Q: The target is a DUF6504 domain-containing protein from Bacteria candidate phyla.

Target sequence: MDKKEKFVSESITPVTGTFDTGAMARGEPGLPAQFVWRETKYSVTKILDKWKESSPCKSGGKEKYVRKHWYKIETKSGEIMNIYFERKSLPRGQRKIRWWLYSIIEE

Starting nanobody, numbered sequentially: QVQLQESGGGLVQAGGSLRLSCAASGSITSLDIMGWYRQAPGKQRELVAVIEIGKAAQADSVKGRFTISRDNAKNTVYLQMDSLRPEDTAVYYCNAFVLTEDQWEYWGQGTQVTVSS

In silico complex, binder last:
Amino acid sequence: MDKKEKFVSESITPVTGTFDTGAMARGEPGLPAQFVWRETKYSVTKILDKWKESSPCKSGGKEKYVRKHWYKIETKSGEIMNIYFERKSLPRGQRKIRWWLYSIIEE
Amino acid sequence: QVQLQESGGGLVQAGGSLRLSCAASGSITSLDIMGWYRQAPGKQRELVAVIEIGKAAQADSVKGRFTISRDNAKNTVYLQMDSLRPEDTAVYYCNAFVLTEDQWEYWGQGTQVTVSS
Repeated sequence: MDKKEKFVSESITPVTGTFDTGAMARGEPGLPAQFVWRETKYSVTKILDKWKESSPCKSGGKEKYVRKHWYKIETKSGEIMNIYFERKSLPRGQRKIRWWLYSIIEE
Repeated sequence: QVQLQESGGGLVQAGGSLRLSCAASGSITSLDIMGWYRQAPGKQRELVAVIEIGKAAQADSVKGRFTISRDNAKNTVYLQMDSLRPEDTAVYYCNAFVLTEDQWEYWGQGTQVTVSS
């Protein structure tokens, strides 16, 4: 059985009421237990791995400092997904937050 | 667009209580998560408490002393602060996320809380 990683790189919509507020209180993004991708609702049953990705600031100009919080998760229907959370600073102090489906591991 | 306005800050003696309010106004379709952060001089802004519909959590440093609640009909979030300590002195900021399109995080301008010993 060959496992293949299919790259997606699309946003997902967290389901309201399913955020992990306890994790948020510890300074984490608060992975939603349910989210919608391409009109299908997915339920997270297990977090298989998590890690952080940071970019250092470069001197000599304004560059965005981007932090991504990665989660490898298993869904109720058996998919293995790599998802991440990022927060981008925008002009005038506005911030855009996003959850992204990066890839799916298929059998 | 959503605007957040904090109120209820001020000066209080150690051991006292304050109640902060944050009212949201503007073009509100939903406010999925609301919370309170604080920033003391020389320190990074830190989460104090967060609430989603029916679920709340507080940072360990304020558990048992601070309680977050919200009135969804009024688009208002509250922070009840009891047993205040000088180390709770900070500017307190209200925060809200609109998650139906995952686009925006909104902040208030902050309200000063000063706890004297």

A: The structures here are modeled, so every effect on binding is a prediction and not a measurement.

Q: How does the nanobody fare with Q58Y in CDR2 and E105W in CDR3?

A: It ranks worse than the start. Q58 only grazes the target's A25, and E105 sits lightly against target R87, R95 and I97. The mutant cannot be placed reliably, so its contacts are unknown. Losing an acid near arginines may hurt, but neither mutation is tested alone.

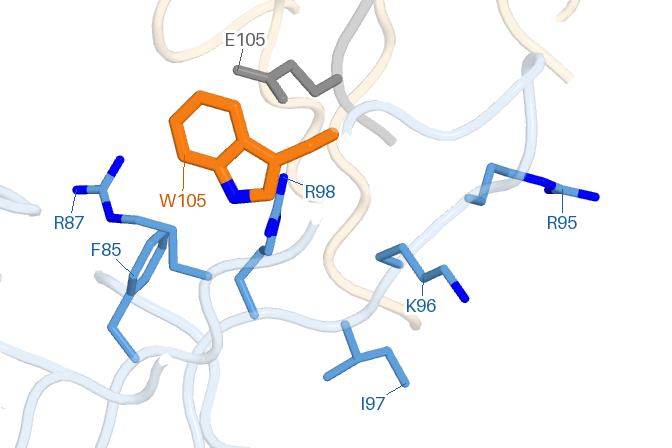
E105W near target R87, R95 and I97, with the old side chain gray, the new one orange and target residues blue. Each close-up shows one of several predicted models, with close polar atoms joined by dashes; the discussion ignores those that don't recur across predictions.

Q: What about E52T in CDR2 with E105D?

A: Predicted binding is reduced, and the binding pose is uncertain. E52 hydrogen-bonds to the target's loop backbone at G17 and F19, which threonine may be unable to match. E105D keeps its charge but shortens its reach, and could also contribute.

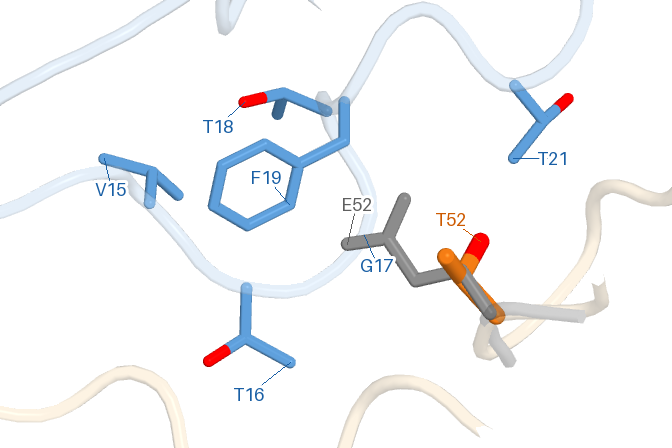
E52T beside target G17, T18 and F19.

Q: And V50I in CDR2?

A: That is predicted to be damaging. V50 rests against T21 and M24 in a target helix. With just one more carbon, no dependable pose emerges, suggesting a tight space.

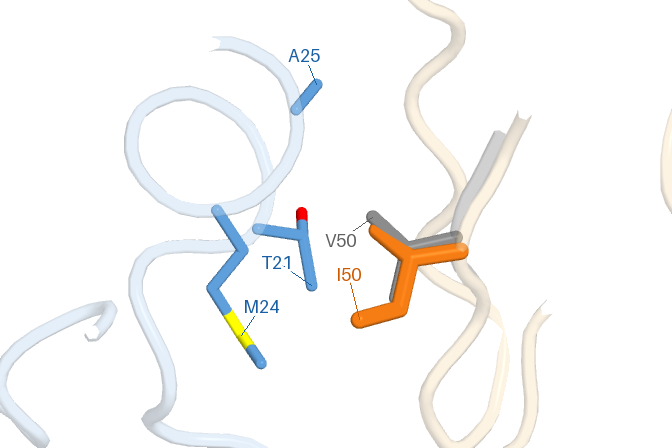
V50I facing target T21, M24 and A25.

Q: What do E52H and A59Y, both in CDR2, do?

A: The mutant ranks far worse, with no trustworthy pose. Histidine replaces the carboxylate that bonds to target G17 and F19, while tyrosine adds bulk where A59 brushes target A25. Either could be responsible.

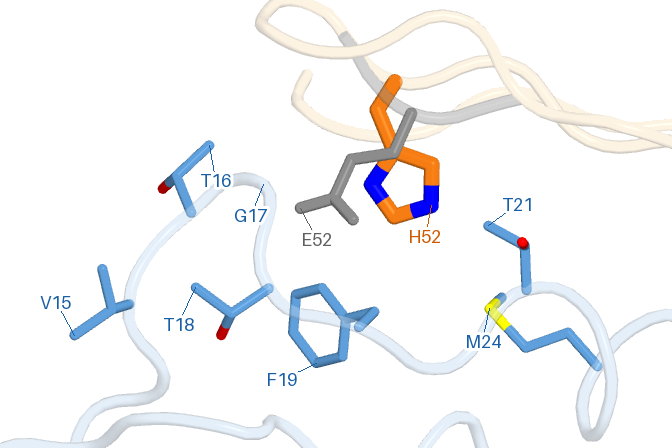
E52H near target G17, F19 and T21.

Q: Suppose E52I is paired with W104Q in CDR3?

A: Predicted binding is greatly reduced. Isoleucine's side chain cannot hydrogen-bond to the target loop, and glutamine removes the large ring lying against target L90 and Q94. The new contacts are unresolved, and the starting design remains the running best.

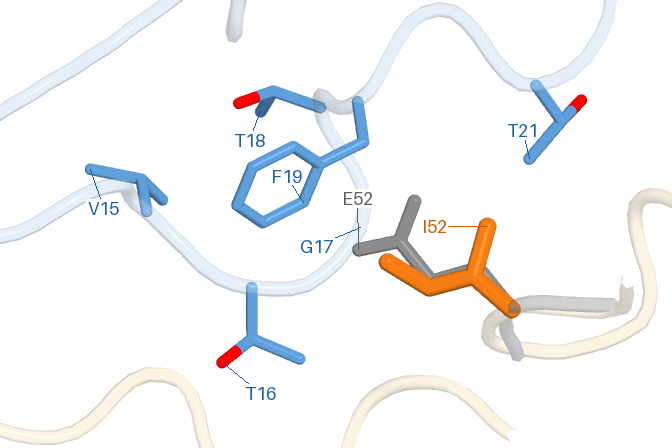
E52I, laid onto the earlier design's pose, beside target G17, T18 and F19.

Q: How about D32S in CDR1 with E52D?

A: This pair is predicted to be advantageous and becomes the running best. S32 gives up the hydrogen bond to target T16, only skimming T16 and F19. D52 keeps the bonds to the target backbone at G17 and F19 and adds T18, while binder I53 settles against G17. The shorter acid may fit the loop's backbone NH groups better, though the credit cannot be divided.

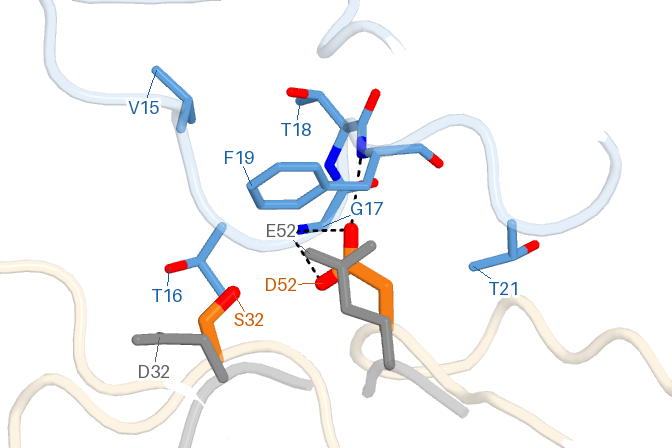
E52D and D32S along the target loop from V15 to T21.

Q: On that background, what of I33T in CDR1 and I51L in CDR2?

A: They are predicted to be tolerated, without displacing the running best. I33 touches target F19 and M24, whereas T33 reaches only F19. L51 loses a faint contact with target T21. Apparently neither lost contact is essential.

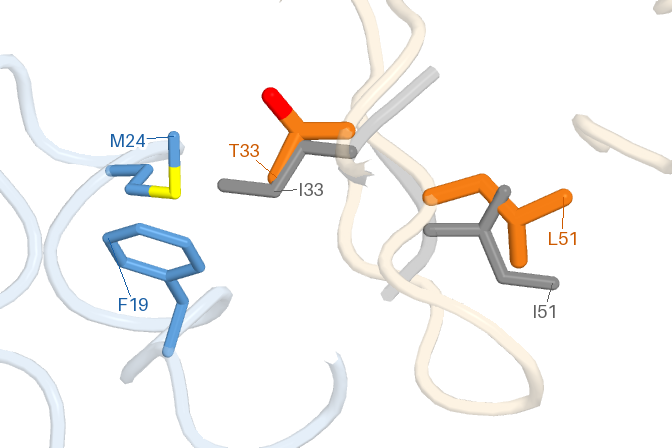
I33T and I51L, with target F19 and M24.

Q: And I53T in CDR2?

A: Predicted binding is essentially unchanged, and I53 stays. Isoleucine leans on target T16 and G17, while threonine hardly meets them, so this packing seems to contribute little.

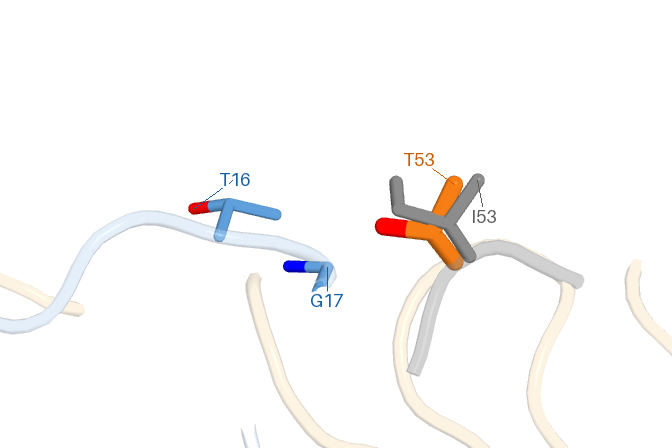
I53T next to target T16 and G17.

Q: What happens with D52Q plus F97E in CDR3?

A: The mutant ranks worse. Q52 still bonds to the target backbone at T18 and F19 and now touches T21, but loses the G17 bond. E97 still meets target I97, putting a charge where an aromatic ring met a hydrophobic side chain. Either change might outweigh the salt bridge that appears between binder E105 and target R87.

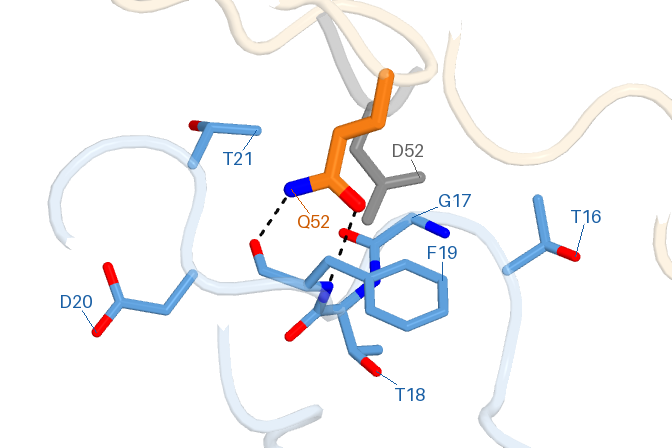
D52Q beside target G17, T18, F19 and T21.

Q: What about D52L alone?

A: It is predicted to be severely damaging, and the pose becomes unreliable. Leucine is roughly aspartate's shape but cannot accept hydrogen bonds from target G17, T18 and F19. As a lone mutation, it is good evidence that this loop needs a polar partner.

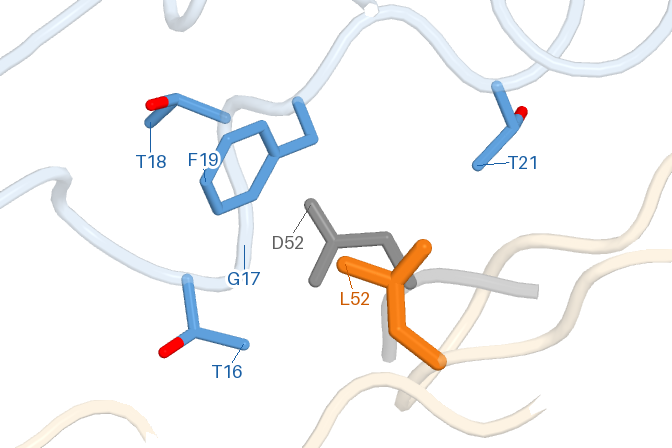
D52L at the target loop around G17, T18 and F19.

Q: How does V50Y do with D102H in CDR3?

A: Predicted binding is sharply reduced, with no clear placement on the target. Tyrosine is much larger than the valine against target T21 and M24. Histidine removes the acid that forms salt bridges with target K96 and R98. Crowding and lost charge pairing are both plausible causes.

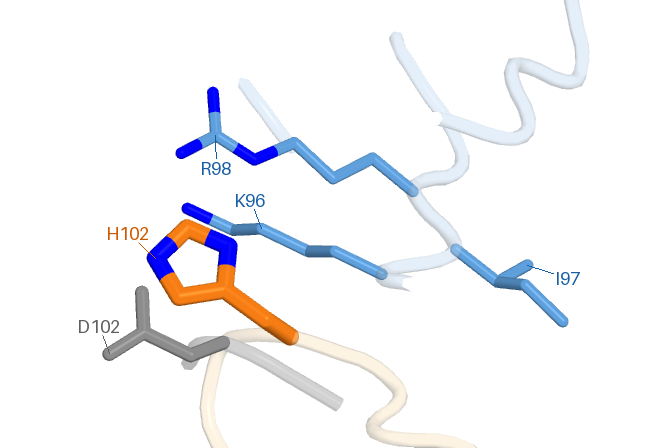
D102H near target K96, I97 and R98.

Q: What does I33P do?

A: Predicted binding is improved, making this the running best. Proline touches target F19 and M24 just as isoleucine does. Binder S32 now rests on target T16, while binder Q103 loses a hydrogen bond to the backbone of target W99. These shifts hardly explain the gain; proline may hold CDR1 in a suitable shape.

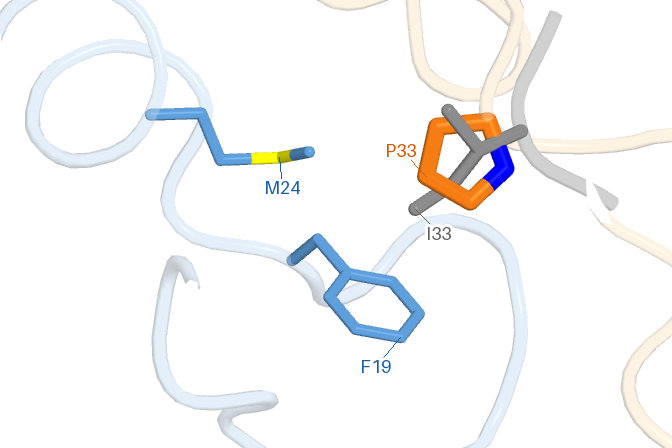
I33P against target F19 and M24.

Q: And F97W?

A: It is predicted to be tolerated, and F97 stays. Phenylalanine contacts target I97, while tryptophan also reaches target F19, M24 and F85. There seems to be room for the larger ring, but its extra contact brings no clear benefit.

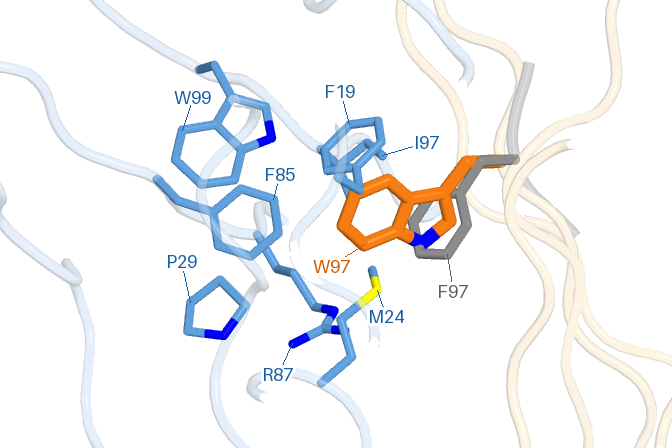
F97W among target F19, M24, F85 and I97.

Q: What about P33F?

A: That ranks far worse. Phenylalanine still meets target F19 and M24, and binder L99 gains contact with target P14, so the contacts do not account for the drop. The ring may be too bulky here.

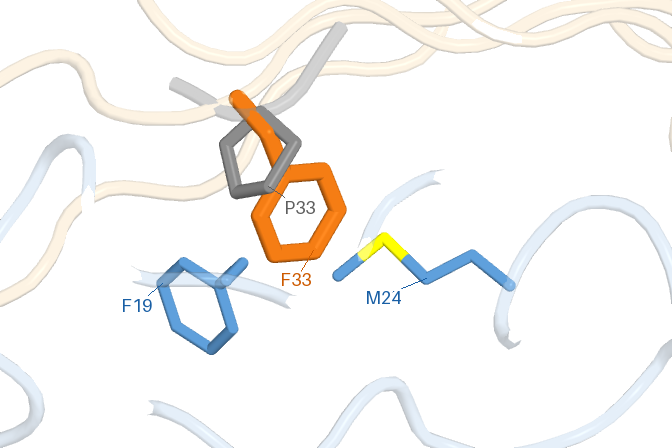
P33F beside target F19 and M24.

Q: How does P33R fare with T100L in CDR3?

A: Predicted binding is greatly reduced. R33 brings a long, charged side chain against the target's hydrophobic F19 and M24, and L100 loses a light touch on target T13. Binder E105 gains packing with target I97, but binder S32 and L99 leave target T16, and binder W104 leaves target Q94. The interface may be shifting, though neither mutation is isolated.

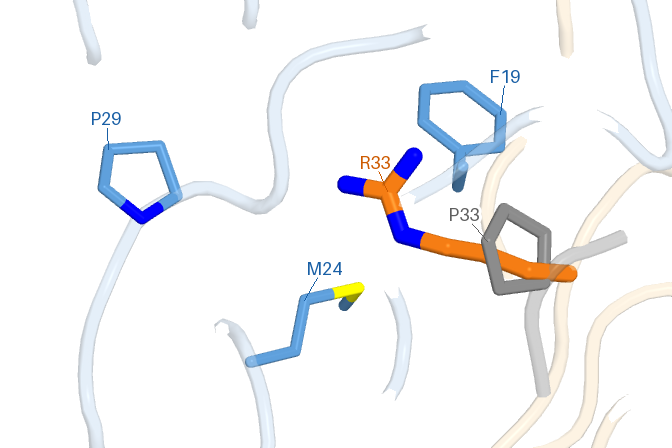
P33R near target F19, M24 and P29.

Q: What of A57R in CDR2 with F97V?

A: Together they are predicted to be highly damaging. R57 keeps alanine's contact with target T21 and adds G22, V97 still meets target I97, and binder L99 gains target P14. The contacts offer no clear explanation; arginine might crowd the helix, or valine might leave a gap.

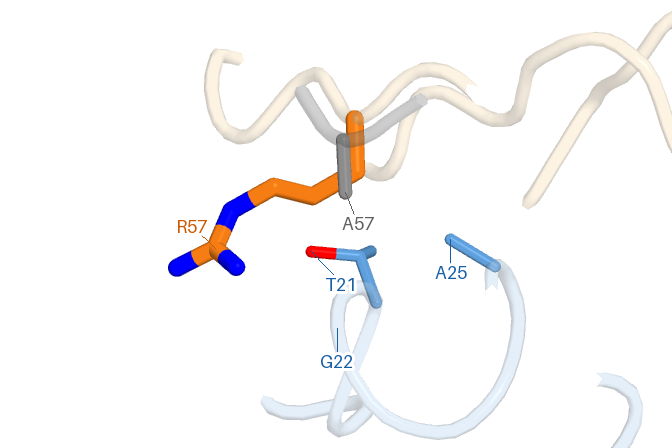
A57R by target T21, G22 and A25.

Q: And P33I with I53G?

A: The mutant ranks worse. I33 keeps target F19 and M24, but binder S32 slips off target T16. G53 scarcely reaches target G17, while binder F97 picks up target R98. The result fits the earlier preference for proline, although glycine may also loosen CDR2.

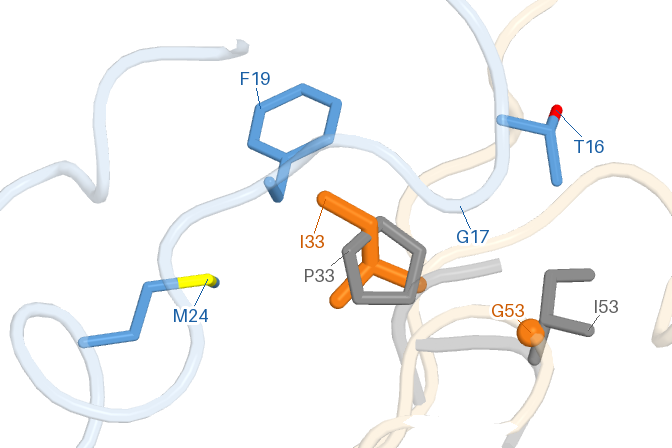
P33I and I53G, with target T16, G17, F19 and M24.

Q: What happens with V50E and E105L?

A: Predicted binding is much reduced, and no convincing pose is found. V50E puts a charge against target T21 and M24. In the running best, E105 forms a salt bridge with target R87 and a backbone-to-backbone hydrogen bond with target R95. Leucine cannot make that salt bridge, so both mutations look chemically mismatched.

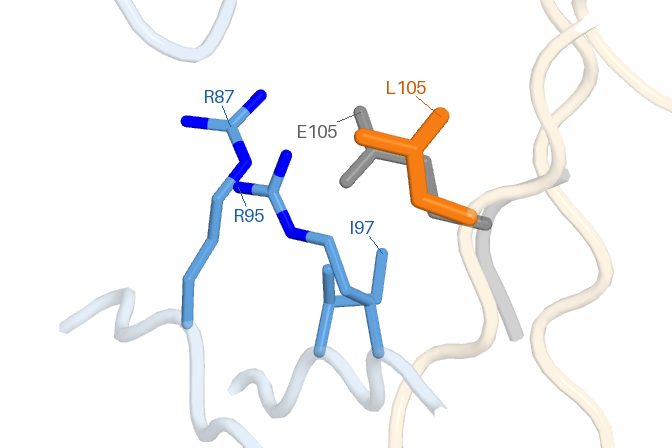
E105L, laid onto the earlier design's pose, near target R87, R95 and I97.

Q: How about A56T in CDR2 with L99F in CDR3?

A: This mutant ranks better and becomes the running best. Position 56 only brushes target T21 either way. L99 touches target T16 and F19, whereas F99 gives up T16 and nestles among target P14, F19, I97 and W99. Binder E101 gains a backbone hydrogen bond to target R98, and binder Q103 now lies against R98 and bonds to the backbone of target W99. An aromatic ring filling this hydrophobic patch is a plausible cause, but A56T may contribute.

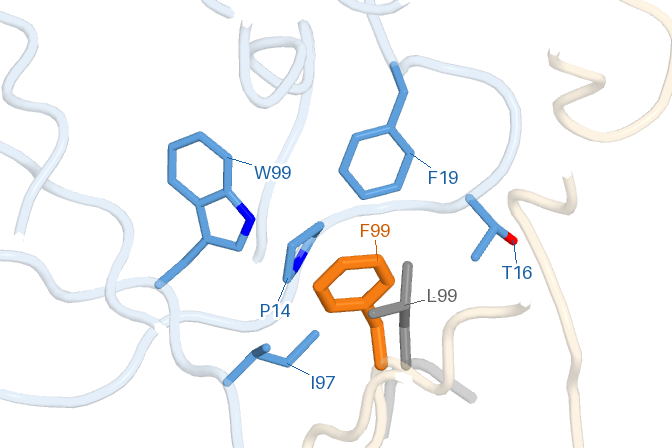
L99F among target P14, T16, F19, I97 and W99.

Q: Which design is best overall?

A: That one, carrying D32S, I33P, E52D, A56T and L99F. It ranks far better than the start, and its interface is predicted with confidence.

Final sequence: QVQLQESGGGLVQAGGSLRLSCAASGSITSLSPMGWYRQAPGKQRELVAVIDIGKTAQADSVKGRFTISRDNAKNTVYLQMDSLRPEDTAVYYCNAFVFTEDQWEYWGQGTQVTVSS

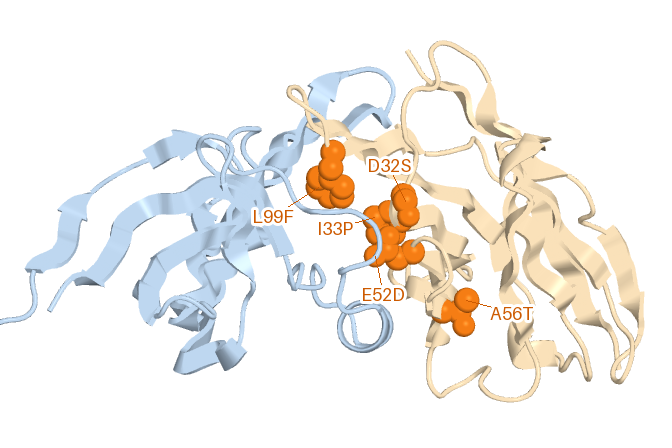
The final complex, with the target pale blue, the binder pale orange and side chains that differ from the start as orange spheres.

Q: What does this target want from a binder?

A: The predictions favor a short hydrogen-bond acceptor, aspartate, at binder position 52, facing the target backbone from G17 to F19. They favor compact residues against target F19, T21 and M24: proline at binder 33, valine at 50 and, less certainly, alanine at 57.

In CDR3, the favored design has aromatics at 97 and 99 for the hydrophobic surface around target I97, and W104 along target L90 and Q94 to K96. Binder Q103 and E105 pair backbone to backbone with target I97 and R95. Acids meet the target's arginines, D102 with R98 and E105 with R87 and R95. Support for most of these CDR3 roles comes from modeled contacts and paired mutations, so it is less direct.

The predictions argue against a hydrophobic residue at binder 52, enlarging 50, bulk at 33, and probably removing the CDR3 acids at 102 and 105. Position 53 looks more forgiving, and added contact alone does not guarantee better predicted binding.